Client: My target is TrbB from Escherichia coli. Where is my nanobody modelled to sit?

Consultant: On a largely hydrophobic patch of strands and helix, bordered by loops and charged residues. All structures and outcomes here are computed, with none of them measured.

Client: The target sequence is: RDEIERLWNPQGMATQPAQPAAGTSARTAKPAPRWFRLSNGRQVNLADWKVVLFMQGHCPYCHQFDPVLKQLAQQYGFSVFSYTLDGQGDTAFPEALPVPPDVMQTFFPNIPVATPTTFLVNVNTLEALPLLQGATDAAGFMARVDTVLQMYGGKKGAK

The starting nanobody is: QLQLQESGPGLVKPSETLSLTCTVSGGSVSLLLAVWGWIRQPPGKGLEWIGHIYSSGRTEYNPSLENRVTISVDTSKNQFSLKLSSVTAADTAVYYCARSSILGDPRDPSGYDYRGQGTLVTVSS

Consultant: Numbering runs sequentially along each chain, without an antibody scheme. Each nanobody variant is compared with the parent sequence, the best design so far.

Client: Should leucine 33 to proline, isoleucine 102 to lysine and leucine 103 to phenylalanine together keep, gain or lose binding?

Consultant: They are predicted to lose a great deal. The original side chains cover hydrophobic target residues including Val103, Phe107 and Val121. The variant has no reliable placement, so I can only infer that backbone strain, buried charge or extra bulk disturbs the fit.

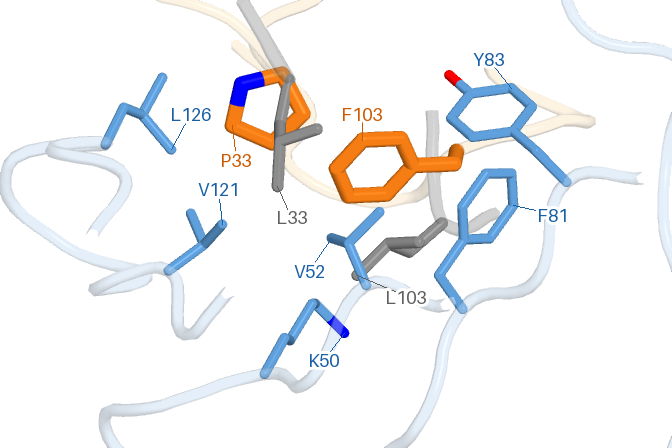
Leucine 103 to phenylalanine and leucine 33 to proline near target Phe81 and Val121, with old side chains gray, new ones orange and target residues blue. These views use one predicted model apiece and draw its polar contacts as dashes; some don't hold up in repeat predictions, and the text doesn't count them.

Client: Is combining serine 56 to asparagine, serine 110 to aspartate and glycine 111 to serine harmful or helpful?

Consultant: Roughly neutral in the prediction. Asn56 hydrogen-bonds to target Asp102, which serine only grazes, while binder positions 110 and 111 still make no steady contact. The parent sequence stays.

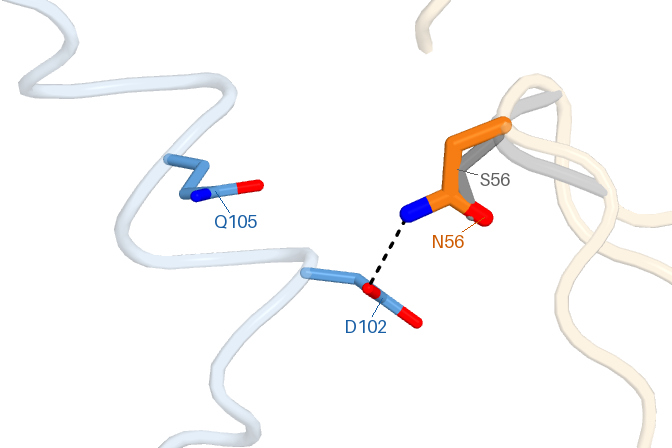
Serine 56 to asparagine beside target Asp102 and Gln105.

Client: Does serine 110 to aspartate alone strengthen or weaken binding?

Consultant: Neither; predicted binding stays about the same. The pose shifts, but neither residue steadily engages the target, so the added charge appears to have no partner.

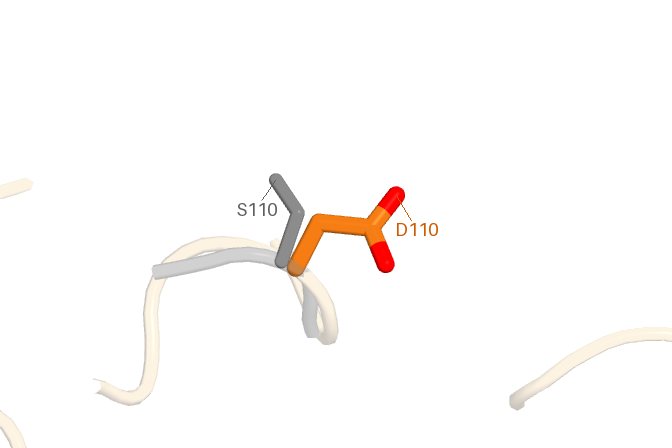
Serine 110 to aspartate, with no target residue close enough to draw.

Client: Would I regret ordering serine 100 to alanine, isoleucine 102 to valine and leucine 103 to alanine, all in CDR3?

Consultant: No, predicted binding improves greatly, and this becomes the parent sequence. Ala100, like serine, only brushes target Leu126. Val102 keeps the backbone hydrogen bond to target Tyr83 and the packing against target Val103 and Phe107. Ala103 gives up leucine's contacts with target Val52, Phe81 and Phe107, but gains a backbone hydrogen bond to target Lys50.

As the pose shifts, binder Leu32 reaches target Thr106 and binder Asp105 reaches target Phe81. Smaller side chains may let the loop settle better, though this variant cannot apportion the credit.

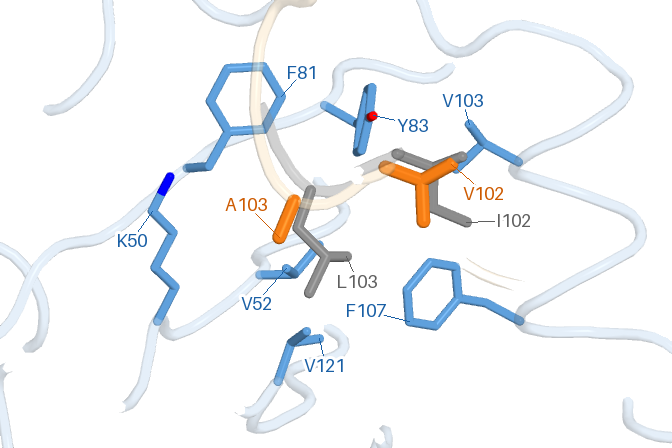
Leucine 103 to alanine and isoleucine 102 to valine among target Lys50, Tyr83 and Phe107.

Client: Good or bad for binding: serine 56 to asparagine, valine 102 to isoleucine and alanine 103 to leucine?

Consultant: Very bad, by prediction. The enlarged CDR3 residues lose their backbone hydrogen bonds to target Tyr83 and Lys50, and Asn56 loses the bond that serine now makes to target Asp102. The bulk plausibly unseats the loop.

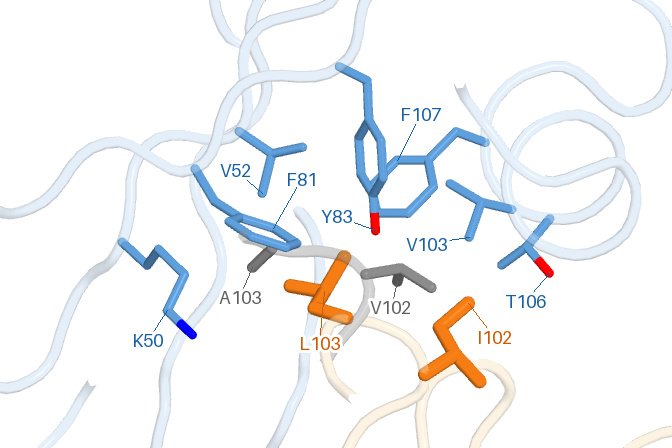
Alanine 103 to leucine and valine 102 to isoleucine near target Lys50, Tyr83 and Phe107.

Client: Is aspartate 113 to phenylalanine expected to keep, gain or lose binding?

Consultant: Expected to keep it. This position trades a backbone hydrogen bond with target Thr28 for one with Gln19, and lies against target Pro20 and Ala21. Binder Leu33 leaves target Phe107, so gains and losses may cancel.

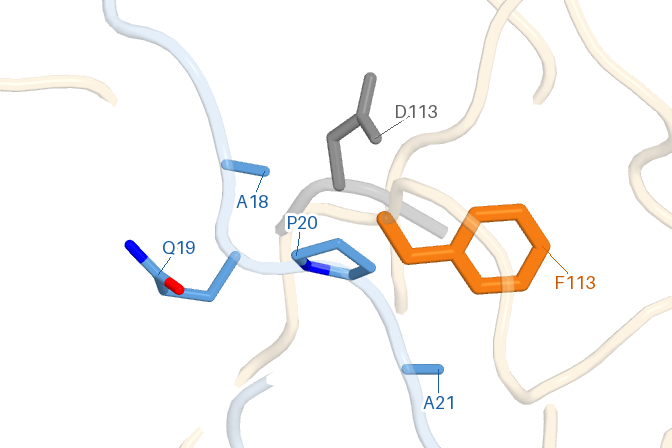
Aspartate 113 to phenylalanine by target Gln19, Pro20 and Ala21.

Client: Is arginine 58 to glycine harmful or helpful to the complex?

Consultant: Neither, as modelled. CDR2 loses its salt bridge to target Asp102, but binder Tyr54 and Ser56 settle against target Pro100 and Asp102, perhaps compensating.

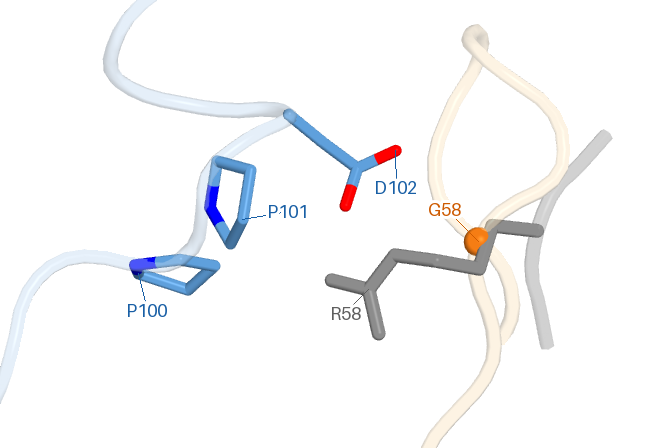
Arginine 58 to glycine near target Pro100 and Asp102.

Client: Do serine 101 to leucine, arginine 107 to tyrosine and aspartate 113 to alanine strengthen or weaken binding?

Consultant: They are predicted to weaken it sharply. In the parent sequence, Ser101 rests on target Leu126, Arg107 skims target Leu97, and Asp113 pairs backbones with target Thr28. No dependable pose emerges for the variant, so contacts cannot identify the culprit.

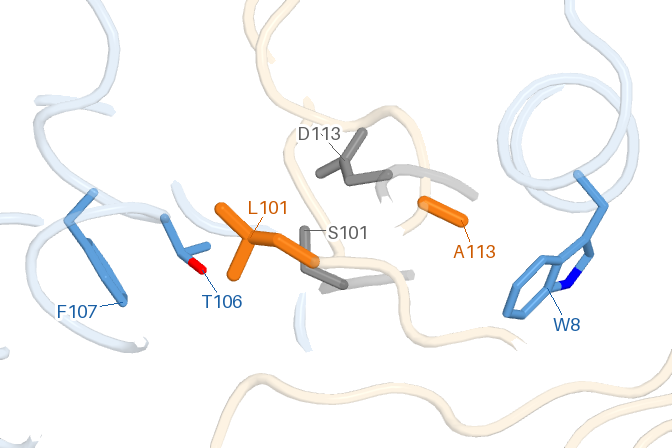
Serine 101 to leucine and aspartate 113 to alanine, with target Trp8, Thr106 and Phe107.

Client: Is leucine 33 to lysine something I'd regret ordering?

Consultant: Not really; predicted binding is about unchanged. Lysine loses target Val121 but keeps Thr106, Phe107, Leu126 and Ala128. Its long hydrocarbon stem probably stands in for leucine.

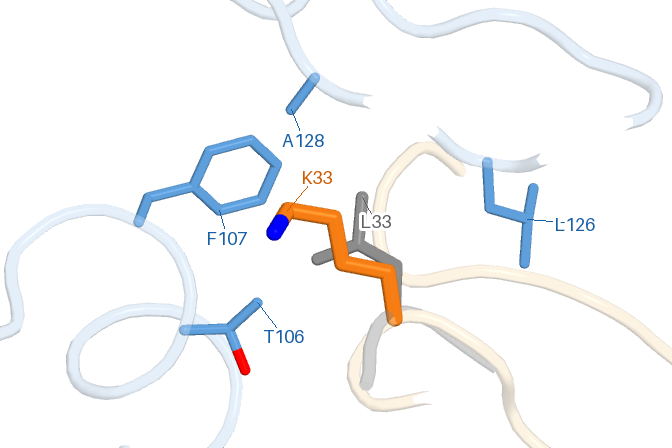
Leucine 33 to lysine against target Thr106, Phe107, Leu126 and Ala128.

Client: Good or bad for binding: glycine 104 to tyrosine?

Consultant: Neither, the prediction says. Glycine only grazes target Phe81 and Tyr83, and tyrosine adds just a glancing touch on target Lys50. The ring apparently finds no pocket.

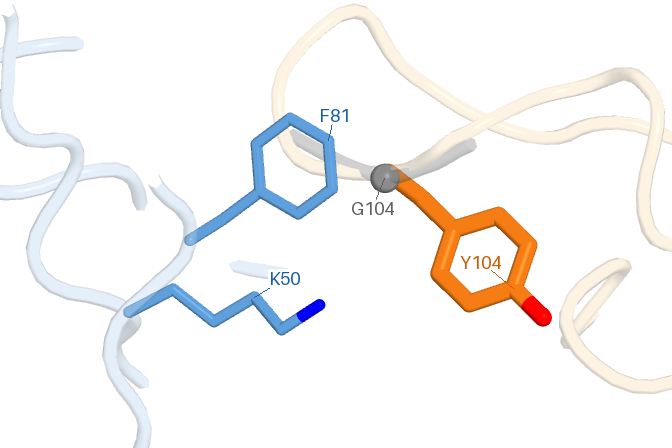
Glycine 104 to tyrosine near target Lys50 and Phe81.

Client: Should leucine 32 to glycine, valine 102 to isoleucine and alanine 103 to leucine keep, gain or lose binding?

Consultant: A large loss is predicted. Gly32 nearly lets go of target Thr106. Leu103 reaches more hydrophobic target residues than alanine, yet the backbone hydrogen bonds to target Tyr83 and Lys50 disappear again. Loop seating seems to matter more than added packing.

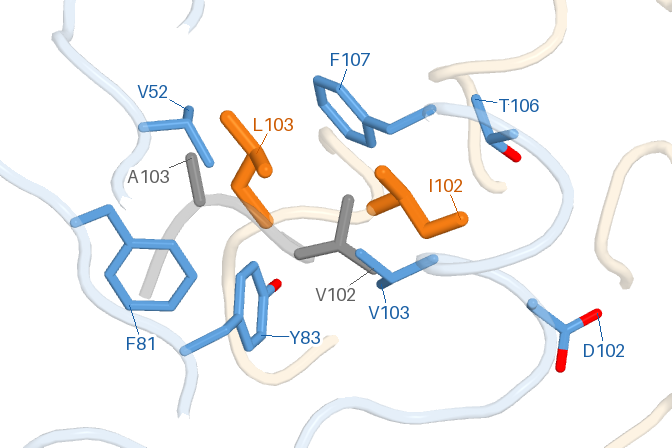
Alanine 103 to leucine and valine 102 to isoleucine among target Val52, Phe81 and Tyr83.

Client: Are leucine 31 to tyrosine, alanine 100 to tryptophan and alanine 103 to valine harmful or helpful together?

Consultant: Very harmful, as computed. Binder position 31 leaves target Leu126 for Pro10 and Met13, and Trp100 finds no steady partner. Val103 retains the bond to target Lys50 and adds packing, but binder Arg99 loses its hydrogen bond to target Val123. Any of these enlargements could be responsible.

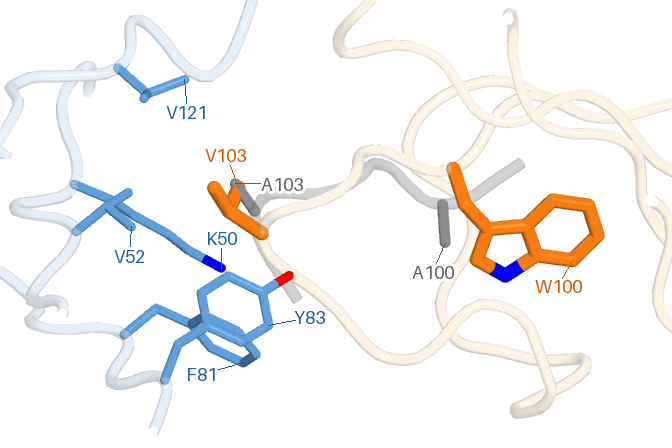
Alanine 103 to valine and alanine 100 to tryptophan, with target Lys50, Val52 and Phe81.

Client: Does alanine 103 to isoleucine alone strengthen or weaken binding?

Consultant: It is predicted to weaken it slightly. Isoleucine keeps alanine's contacts and adds target Val52, but the pose shifts and binder Leu32 leaves target Thr106. Making room here seems to cost contacts elsewhere.

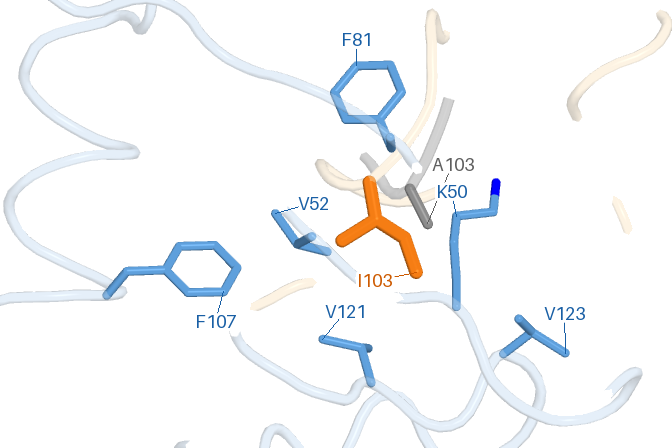
Alanine 103 to isoleucine near target Lys50, Val52 and Val121.

Client: Would I regret ordering serine 56 to asparagine by itself?

Consultant: No, predicted binding improves slightly, and the replacement joins the parent sequence. Both residues hydrogen-bond to target Asp102. The longer amide may reach that carboxylate more comfortably in this pose.

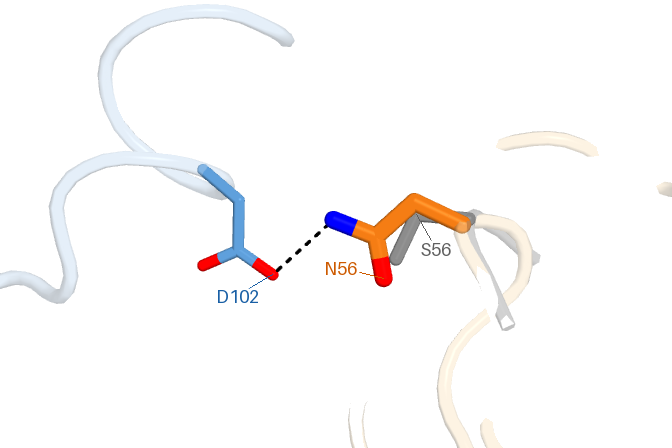
Serine 56 to asparagine beside target Asp102.

Client: Good or bad for binding: leucine 32 to isoleucine?

Consultant: Neither, as predicted. This CDR1 residue exchanges packing against target Thr106 for target Glu3, apparently an even trade, and leucine stays.

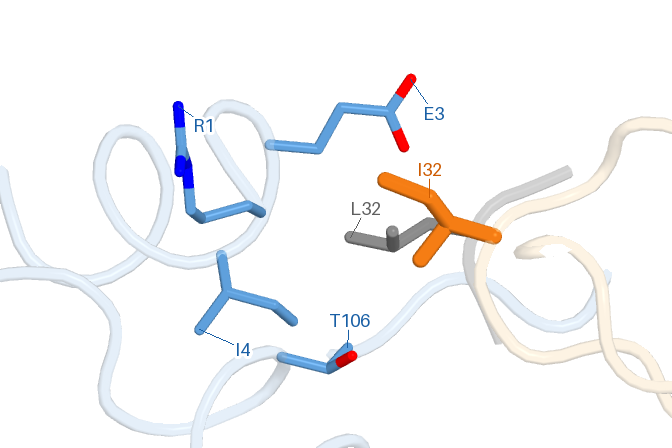
Leucine 32 to isoleucine with target Glu3 and Thr106.

Client: Is glycine 111 to serine expected to keep, gain or lose binding?

Consultant: Expected to gain, and it is carried forward. Glycine has no steady contact, whereas serine brushes target Lys50, and binder Ala103 regains packing against that lysine. Such small changes explain little. Serine may steady the present CDR3 by restricting its backbone, although the earlier combination containing it is neutral in the starting sequence.

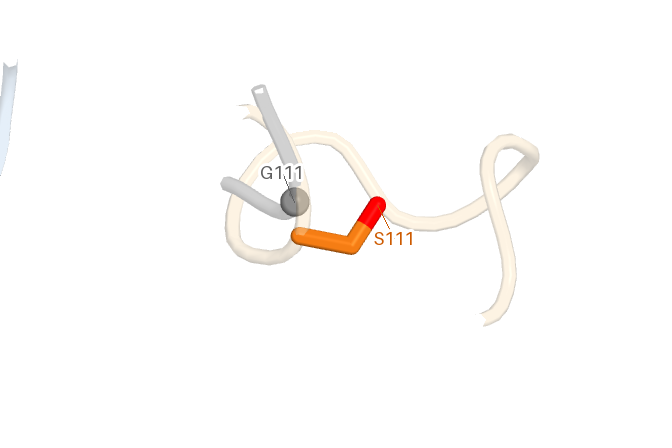
Glycine 111 to serine, with no target residue close enough to draw.

Client: Is combining leucine 31 to serine, arginine 107 to tyrosine and tyrosine 112 to phenylalanine harmful or helpful?

Consultant: Harmful, in the prediction. Ser31 loses leucine's packing against target Leu126, Tyr107 finds target Leu7 and Trp8, and Phe112 keeps the backbone bond to target Thr28. Binder Arg99 and Asp105 lose contacts with target Asn124 and Phe81, respectively, so losses at the main site may outweigh the new packing.

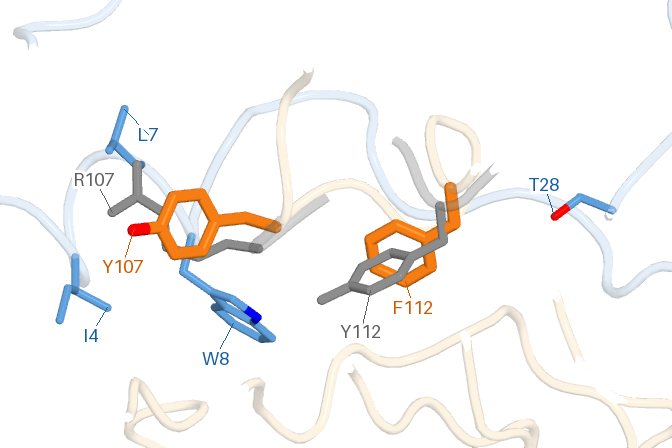
Arginine 107 to tyrosine and tyrosine 112 to phenylalanine, with target Leu7, Trp8 and Thr28.

Client: Does tyrosine 114 to glutamate strengthen or weaken binding?

Consultant: It is predicted to weaken it. Tyrosine lies against target Arg27 and Asn124 and hydrogen-bonds to the latter. Glutamate offers only a salt bridge to that arginine, while binder Asp113 loses its own to target Lys50. An exposed charge pair probably cannot replace both ring packing and a hydrogen bond.

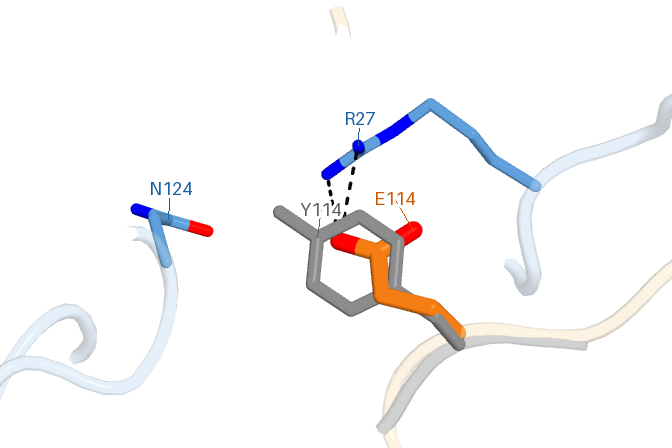
Tyrosine 114 to glutamate near target Arg27 and Asn124.

Client: Would I regret ordering alanine 103 to leucine alone?

Consultant: Probably; predicted binding gets far worse. Leucine adds contacts with target Val52, Phe81 and Tyr83 and a backbone bond to target Lys50. However, the pose shifts, separating binder Val102 from target Phe107 and binder Asp105 from target Phe81. Since isoleucine costs much less in an earlier parent sequence, shape probably matters alongside size.

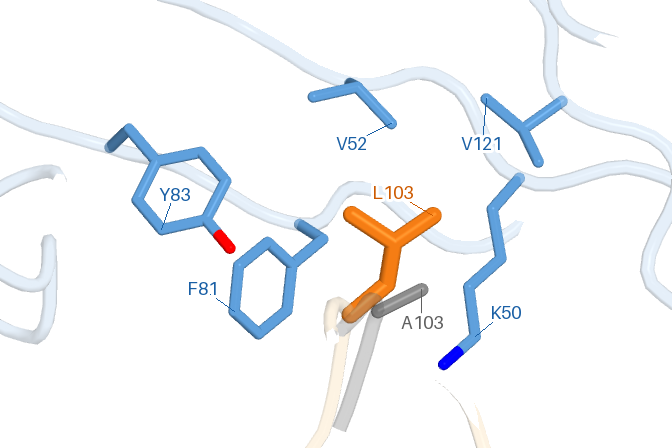
Alanine 103 to leucine among target Lys50, Val52, Phe81 and Tyr83.

Client: Which design is best overall?

Consultant: The one carrying serine 56 to asparagine, serine 100 to alanine, isoleucine 102 to valine, leucine 103 to alanine and glycine 111 to serine. Its predicted binding is far better than at the start, and its interface is confidently modelled.

Its sequence is: QLQLQESGPGLVKPSETLSLTCTVSGGSVSLLLAVWGWIRQPPGKGLEWIGHIYSNGRTEYNPSLENRVTISVDTSKNQFSLKLSSVTAADTAVYYCARASVAGDPRDPSSYDYRGQGTLVTVSS

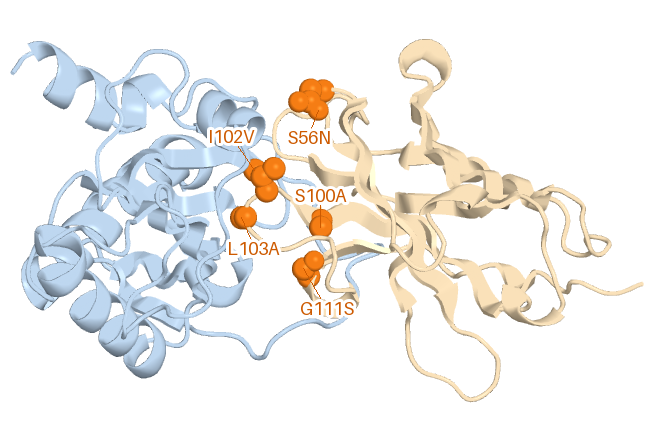
The final complex, with the target pale blue, the binder pale orange and side chains that differ from the start as orange spheres.

Client: So what does this target want from a binder?

Consultant: The predictions favor compact side chains in the middle of CDR3: alanine at binder position 103, against target Lys50 and Val121, and a modest hydrophobe such as valine at 102, covering target Val103 and Phe107 while its backbone bonds to Tyr83. CDR1 leucines 31 to 33 cover target Leu126, Thr106 and Phe107, though isoleucine at 32 and lysine at 33 are tolerated.

Around that core, binder Arg99 bonds to the backbone of target Val123 and Asn124. The predictions also favor binder Tyr114 against target Arg27 and Asn124, binder Asn56 facing target Asp102, and Ser111 within CDR3. The salt bridge from binder Arg58 appears dispensable.

They disfavor leucine at 103, glutamate at 114 and enlarging several central CDR3 residues together. Extra contacts from one side chain seem worth little when they displace the rest of the interface.